# Shaping a minibinder against a DUF4440 domain-containing protein

The target is a bacterial DUF4440 domain-containing protein, or possibly one domain of it. Its site combines a largely hydrophobic helical surface with neighbouring strands that carry leucines and positively charged side chains.

Target sequence: MGLKDGVNAAWDKALSPLFEEFSTEVQVQSVDKAATTVDPLYDEPVAEKVFTDPVMVHARVKLKKERLVLPGGEDIEIDGKVTVRSDELDAKGIALDIGSRVIFQSERYTVVHRETRAQVGEKFLLVRVAVVRETA

Starting binder, 81 residues: SKKEEERLIMKLILKIAAKAFLPMNKDFSEESDDKDERIRMFEVFAKGMREFVEESKGKIDKEVQEFLEELLEKIKKIVLQ

Predicted starting complex, target first:
Amino acid sequence: MGLKDGVNAAWDKALSPLFEEFSTEVQVQSVDKAATTVDPLYDEPVAEKVFTDPVMVHARVKLKKERLVLPGGEDIEIDGKVTVRSDELDAKGIALDIGSRVIFQSERYTVVHRETRAQVGEKFLLVRVAVVRETA
Amino acid sequence: SKKEEERLIMKLILKIAAKAFLPMNKDFSEESDDKDERIRMFEVFAKGMREFVEESKGKIDKEVQEFLEELLEKIKKIVLQ
């Protein structure tokens, strides 16, 4: 086992118990594009988006209203950030991307921005997203 | 040049590990400067990494084991500051 592979394996082994102890359960849903009906003239959903079934993941949730400047210079107000291990997302076959939904403490949040992933060697370790609470 | 490549890889991995550990530390604490929580998080992380090394004896190079131990010491210094 080479140096990069050994370091990545060690890092992954250490992250699992860290998340087990210091994270909480959330549910993640992705937009089911095949099931979401779109207006053929405007390429926009005719009705509410259709989401995949919820998948439980372990996440670190930090709820705090912040102002986020997007790459295009647009400002948005976000309600928090959510961090999940890349390995858990991959293992459970769920995407955590812009438009995904995070359900935490019975509240629904929409992912509006995906921040830089942490990488050790050739392995991406974490996915961090900014979320906005959905209005009822 | 193997030794030079190893130095560049080590420097890159230390930079990435420090960046990954620091953001993870903030994400795991609602208080930005909770030193006791940072220490507990480091101890859990270090235990997992040391268990990996122990379980992997005979399966990973001694140079990898020494690198991981050095990495843990450097992260510990950052956490204790």

All structures and outcomes here come from computer prediction, and none has been measured in the laboratory. Each mutant is made from, and compared with, the best design so far, called the template.

## E55D+G58D

Q: The starting binder has no reliably predicted position on the target. What happens when its Glu55, in helix 2, and Gly58, in a loop, both become aspartate?

A: The mutant scores far above the start and becomes the template. Asp55 forms a salt bridge with target Lys13, while Asp58 makes no lasting contact. The charge pair may anchor helix 2, but neither replacement is tested alone.

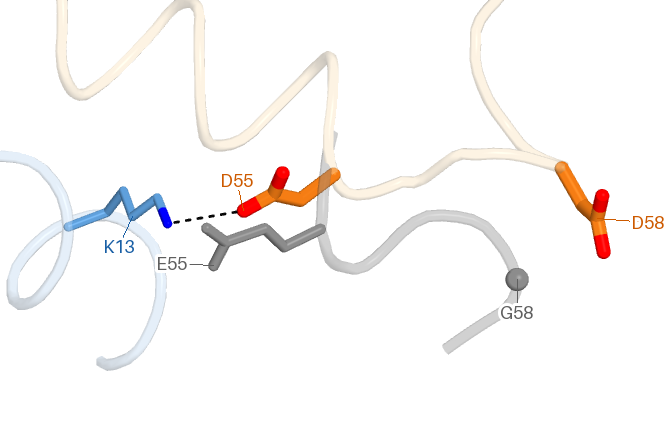
E55D+G58D with target Lys13; old side chains are gray, new ones orange and target residues blue. Dashes in these pictures mark polar contacts in a single prediction; the text follows the consensus of the predictions, so the two can differ.

## E31N+R40Y

Q: Binder Glu31, in helix 1, lies near the like-charged target Glu66, and binder Arg40, in helix 2, rests on target Phe22. How do asparagine and tyrosine, respectively, fare?

A: They are predicted to impair binding and are dropped. Asn31 has no steady partner, Tyr40 meets target Glu21 and Phe22, and helix 1 contacts rearrange around target Gly6 and Val7. Any relief from repulsion seems outweighed.

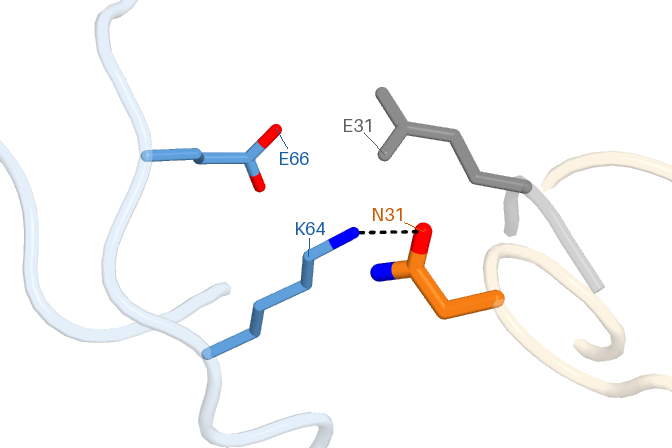
E31N with target Lys64 and Glu66.

## F28L+E31Q

Q: In binder helix 1, Phe28 contacts target Phe19, Phe22 and Arg60, while Glu31 neighbours target Glu66. What follows from leucine at 28 and glutamine at 31?

A: This mutant scores below the template. The binder shifts, Leu28 only grazes target Arg60, and Gln31 hydrogen-bonds to the backbone of target Val61. Lost aromatic packing is a plausible cause.

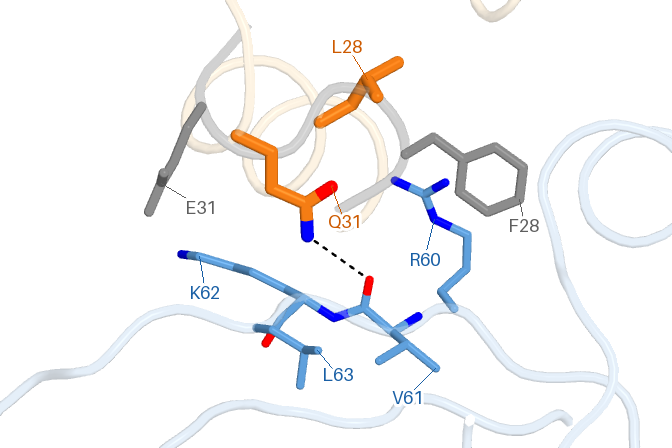
F28L+E31Q with target Arg60 to Leu63, the old binder overlaid on the new pose.

## F21H+G48I

Q: Binder Phe21, in helix 1, lies against target Trp11 and Leu18; binder Gly48, in helix 2, skims target Lys13 and Ala14. What if they become histidine and isoleucine?

A: Affinity is expected to fall sharply, and no reliable binding mode remains. Histidine may be too polar for this patch, or isoleucine may crowd the target helix.

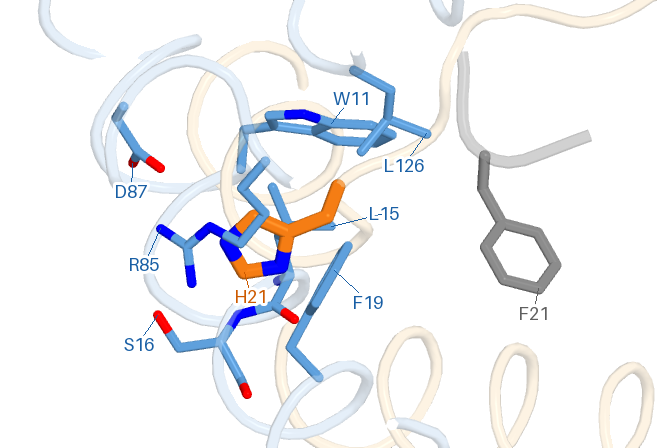
F21H overlaid on the template's pose, with target residues including Trp11, Leu15 and Phe19.

## A17I

Q: Binder Ala17, in helix 1, lightly touches target Ala10 and Trp11. What does isoleucine do here?

A: It scores about level with the template and is not kept. Ile17 packs against target Ala10, Trp11 and Leu15, but binder Ala20 loses target Trp11, so gain and loss may cancel.

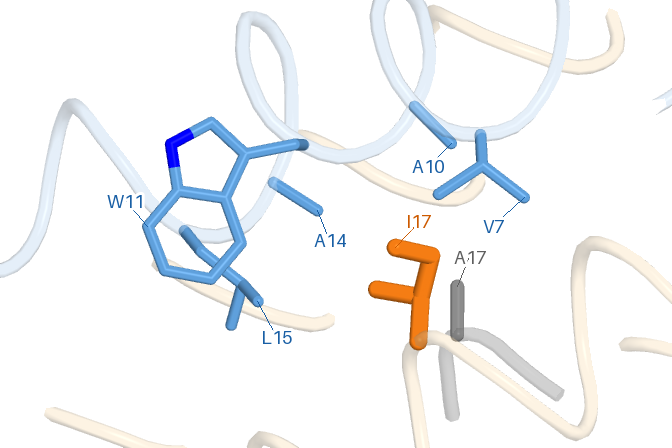
A17I with target residues including Ala10, Trp11 and Leu15.

## A17Y+A20M

Q: Binder Ala17 brushes target Ala10 and Trp11, and binder Ala20, one turn along, sits on that same tryptophan. How do tyrosine at 17 and methionine at 20 compare?

A: They score far below the template, with no dependable placement on the target. Two bulky side chains probably cannot both fit where the helices approach so closely.

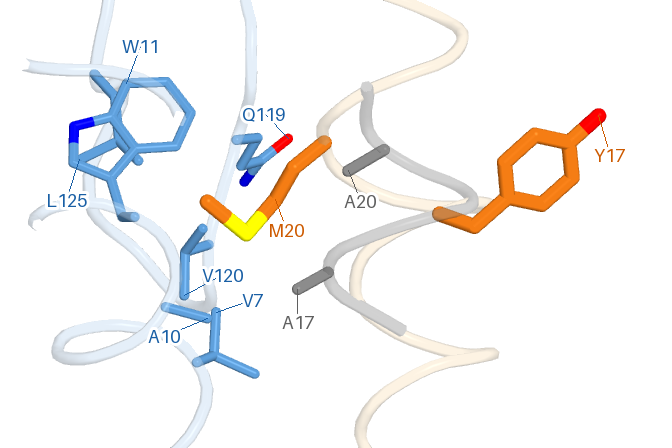
A17Y+A20M with target residues including Ala10, Trp11 and Leu125.

## I16L

Q: Binder Ile16, in helix 1, contacts target Val7. Does changing it to leucine matter?

A: Predicted binding is essentially unchanged, so isoleucine stays. Leu16 reaches target Leu3 as well as Val7, and either aliphatic shape appears to suit this hydrophobic spot.

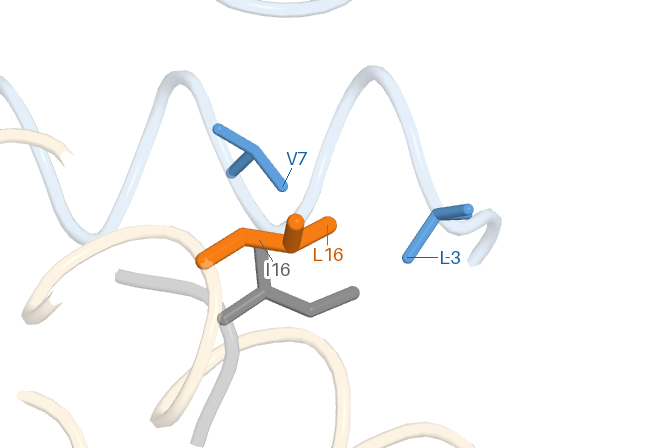
I16L with target Leu3 and Val7.

## E51N+F52K

Q: In binder helix 2, Glu51 grazes target Lys13, and Phe52 covers target Met1, Ala9, Ala10 and Lys13. What comes of asparagine at 51 and lysine at 52?

A: The pair is predicted to impair binding severely, leaving the binder without a reliable position. A likely reason is that Lys52 puts positive charge on a mostly nonpolar patch beside target Lys13, though Asn51 may contribute.

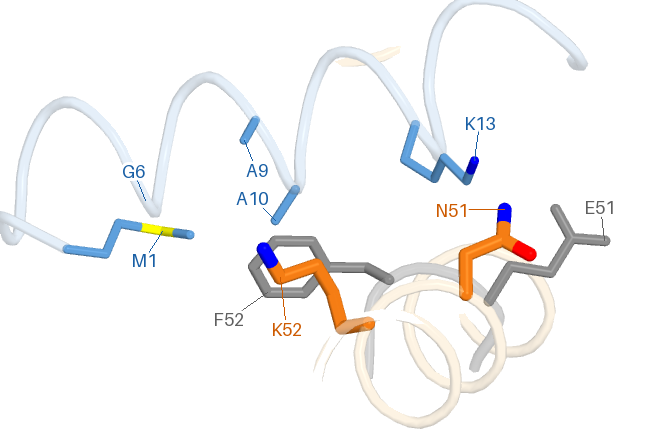
E51N+F52K overlaid on the template's pose, with target residues including Ala9, Ala10 and Lys13.

## D27Q+G48W

Q: Binder Asp27, in helix 1, forms salt bridges with target Arg117 and Arg128, while binder Gly48 just reaches target Lys13 and Ala14. What if they become glutamine and tryptophan?

A: The mutant scores far below the template and has no trustworthy pose. Glutamine gives up the charge, and tryptophan may find no room. Either could be responsible.

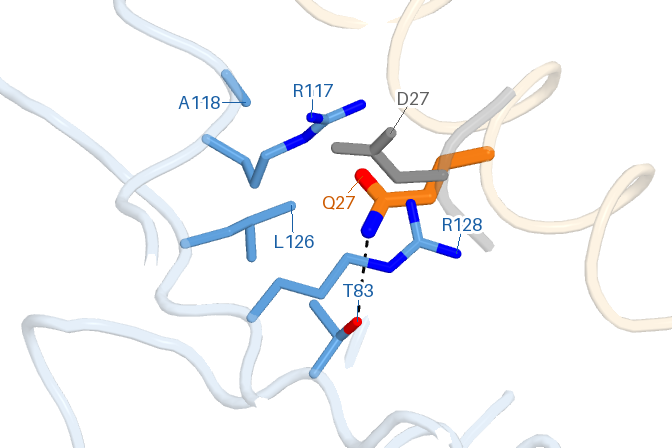
D27Q with target residues including Arg117 and Arg128.

## P23A+D27E

Q: In binder helix 1, Pro23 has no steady target contact, and Asp27 pairs with target Arg117 and Arg128. What do alanine at 23 and glutamate at 27 bring?

A: They are expected to enhance affinity, and both enter the template. Glu27 keeps the salt bridges, adds a backbone hydrogen bond with target Arg128, and reaches target Ala118 and Leu126. Ala23 also meets Ala118, binder Met24 gains target Leu125, and binder Glu30 pairs with target Arg117. Longer reach and a more regular helix without proline may both help.

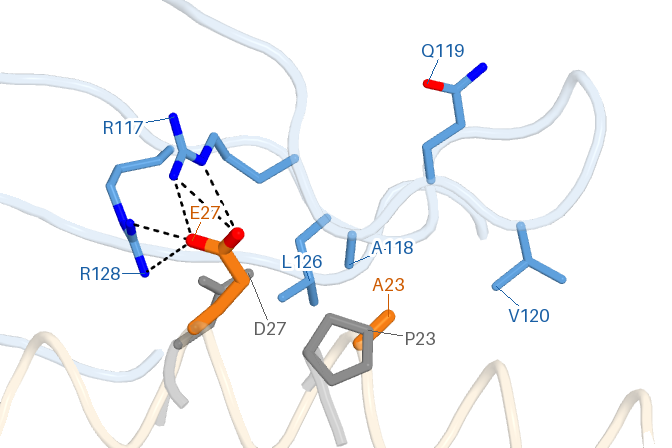
P23A+D27E with target residues including Arg117, Ala118, Leu126 and Arg128.

## E27K+E51Q

Q: Binder Glu27 bridges target Arg117 and Arg128, and binder Glu51 brushes target Lys13. How do lysine at 27 and glutamine at 51 fare?

A: Predicted binding is impaired. Gln51 still brushes Lys13, but Lys27 sets a positive charge beside both arginines, and binder Ala23 and Met24 lose their newly gained packing. Repulsion is the likeliest explanation.

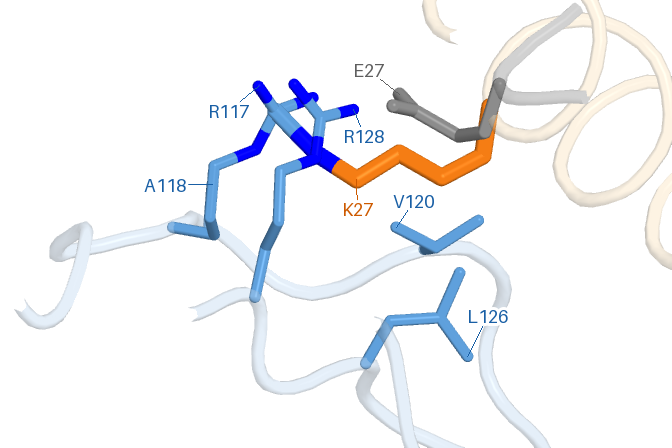
E27K with target residues including Arg117 and Arg128.

## A17R+E27Q

Q: Binder Ala17 now skims target Ala10 and Leu15, while binder Glu27 holds target Arg117 and Arg128. What happens with arginine at 17 and glutamine at 27?

A: The replacements are expected to reduce affinity. Arg17 lies along target Ala10 and Ala14, hydrogen-bonding to the former's backbone. Gln27 trades the salt bridges for hydrogen bonds, which probably hold the arginines less well.

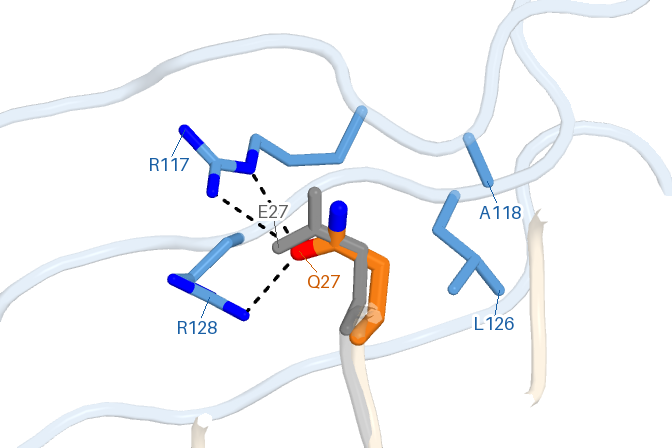
E27Q with target Arg117, Ala118, Leu126 and Arg128.

## F21D

Q: Binder Phe21 now rests on target Leu15 and Leu18. What does aspartate do in its place?

A: It scores far below the template. Asp21 finds no stable partner, binder Met24 loses target Leu126, and binder Glu27 loses its backbone hydrogen bond. This single replacement suggests that the leucines need a hydrophobic neighbour, since burying a charge is costly.

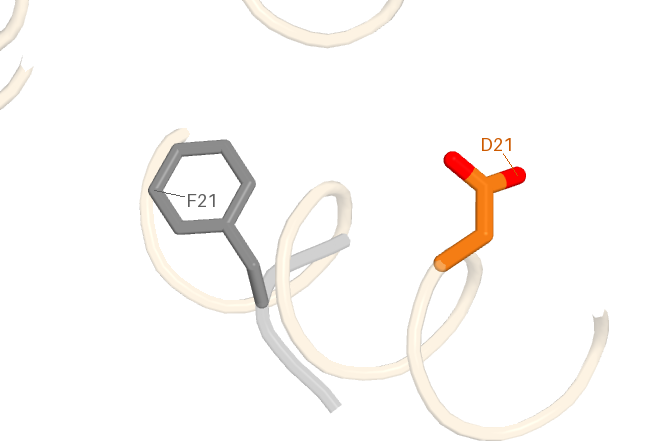
F21D, the old binder overlaid on the new pose, with no target residue near enough to draw.

## V44M

Q: Binder Val44, in helix 2, touches target Pro17, Leu18 and Phe22. How does methionine compare?

A: It is predicted to improve binding and joins the template. Met44 keeps target Pro17 and Leu18 and exchanges Phe22 for Glu21, while binder Glu51 settles against target Lys13. The longer, flexible side chain may follow the target helix more closely.

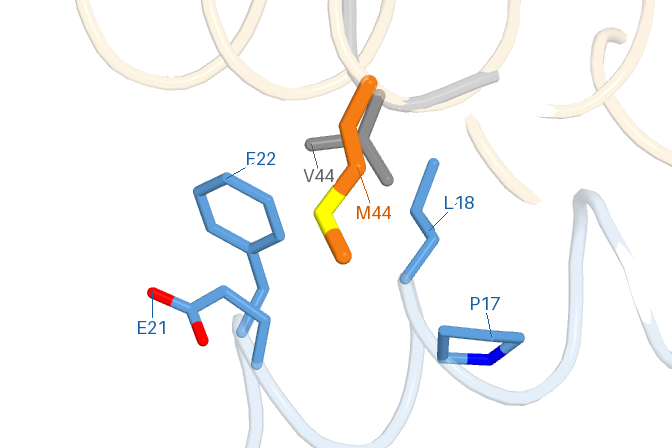
V44M with target Pro17, Leu18, Glu21 and Phe22.

## M24I+F52L

Q: Binder Met24, in helix 1, nestles among target Trp11, Leu15, Phe19, Leu125 and Leu126; binder Phe52 covers target Met1, Ala9, Ala10 and Lys13. What if they become isoleucine and leucine?

A: Expected affinity stays about the same, and the template stands. Ile24 retains target Trp11, Phe19 and Leu125, and Leu52 retains both alanines. Hydrophobic character may matter more here than exact shape.

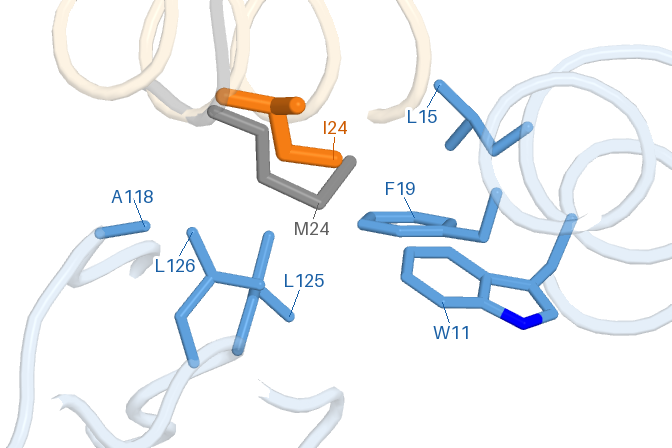
M24I with target residues including Trp11, Phe19 and Leu125.

## I13S+R40V

Q: Binder Ile13, in helix 1, contacts target Leu3, Gly6 and Val7, and binder Arg40 leans on target Phe22. What follows from serine at 13 and valine at 40?

A: The mutant scores below the template. Ser13 hydrogen-bonds to the backbone of target Val7 but loses Leu3. Val40 keeps target Phe22, while binder Met44 trades target Pro17 for Phe22. Reduced hydrophobic cover may be the cost.

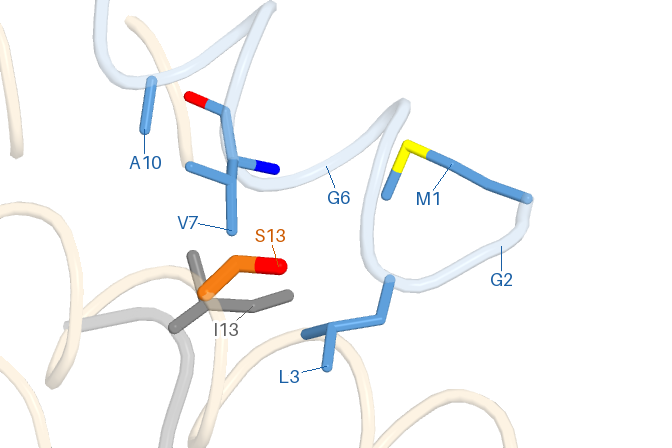
I13S with target residues including Leu3, Gly6 and Val7.

## N25Q+E31D

Q: In binder helix 1, Asn25 has no steady partner, while Glu31 now pairs with target Arg60 and Arg128 and hydrogen-bonds to target Thr83. What do glutamine at 25 and aspartate at 31 change?

A: Predicted binding hardly moves, and neither is kept. Gln25 remains unengaged. Asp31 gives up target Arg60 and Thr83 but keeps the Arg128 salt bridge and gains a backbone hydrogen bond with target Lys62, which may compensate.

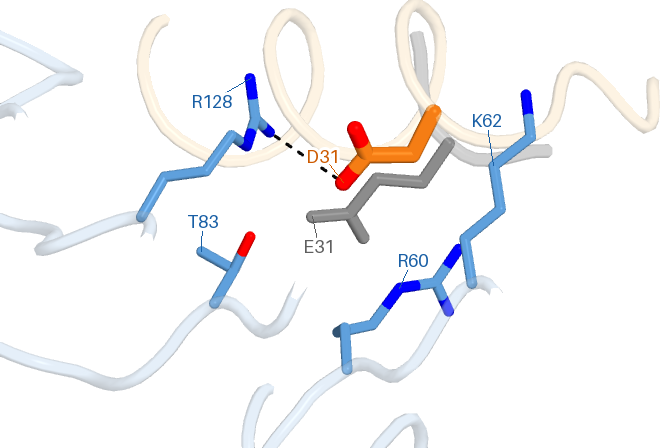
E31D with target Arg60, Lys62, Thr83 and Arg128.

## What this target wants from a binder

The best design carries P23A+D27E+V44M+E55D+G58D. It scores far above the start and has a confidently predicted interface.

Final sequence: SKKEEERLIMKLILKIAAKAFLAMNKEFSEESDDKDERIRMFEMFAKGMREFVEDSKDKIDKEVQEFLEELLEKIKKIVLQ

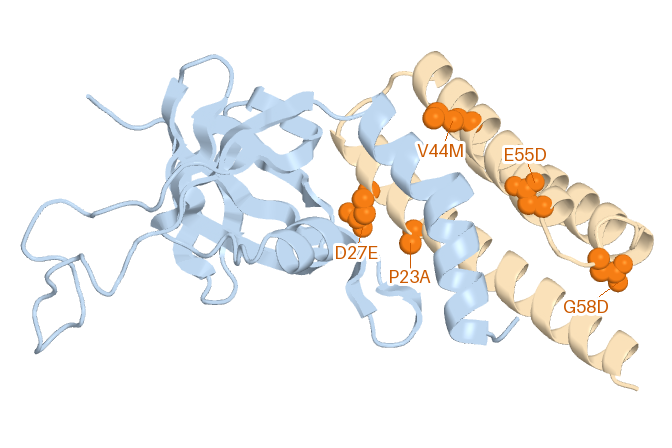
The final complex, target pale blue and binder pale orange, with side chains that differ from the start as orange spheres.

The predictions favor a hydrophobic binder face against the target's helical surface. Binder Phe21, on target Leu15 and Leu18, has the clearest support, along with methionine over valine at 44. Paired replacements also suggest keeping binder Ile13 and Phe28. Positions 16, 17, 24 and 52 tolerate the aliphatic alternatives tried, without predicted gain.

Around that face, they favor acidic binder residues opposite the target's positive charges: Glu27, Glu30, Glu31 and Glu37 toward target Arg60, Arg117 and Arg128, and Asp55 toward target Lys13. Binder Ala23 and Asp58 belong to favored pairs, though their separate effects are unknown.

The predictions argue against aspartate at binder position 21. Less certainly, because these replacements come in pairs, they disfavor polar residues at 13, 21 and 52, a neutral or positive residue at 27, and bulk at 48 or at 17 and 20 together.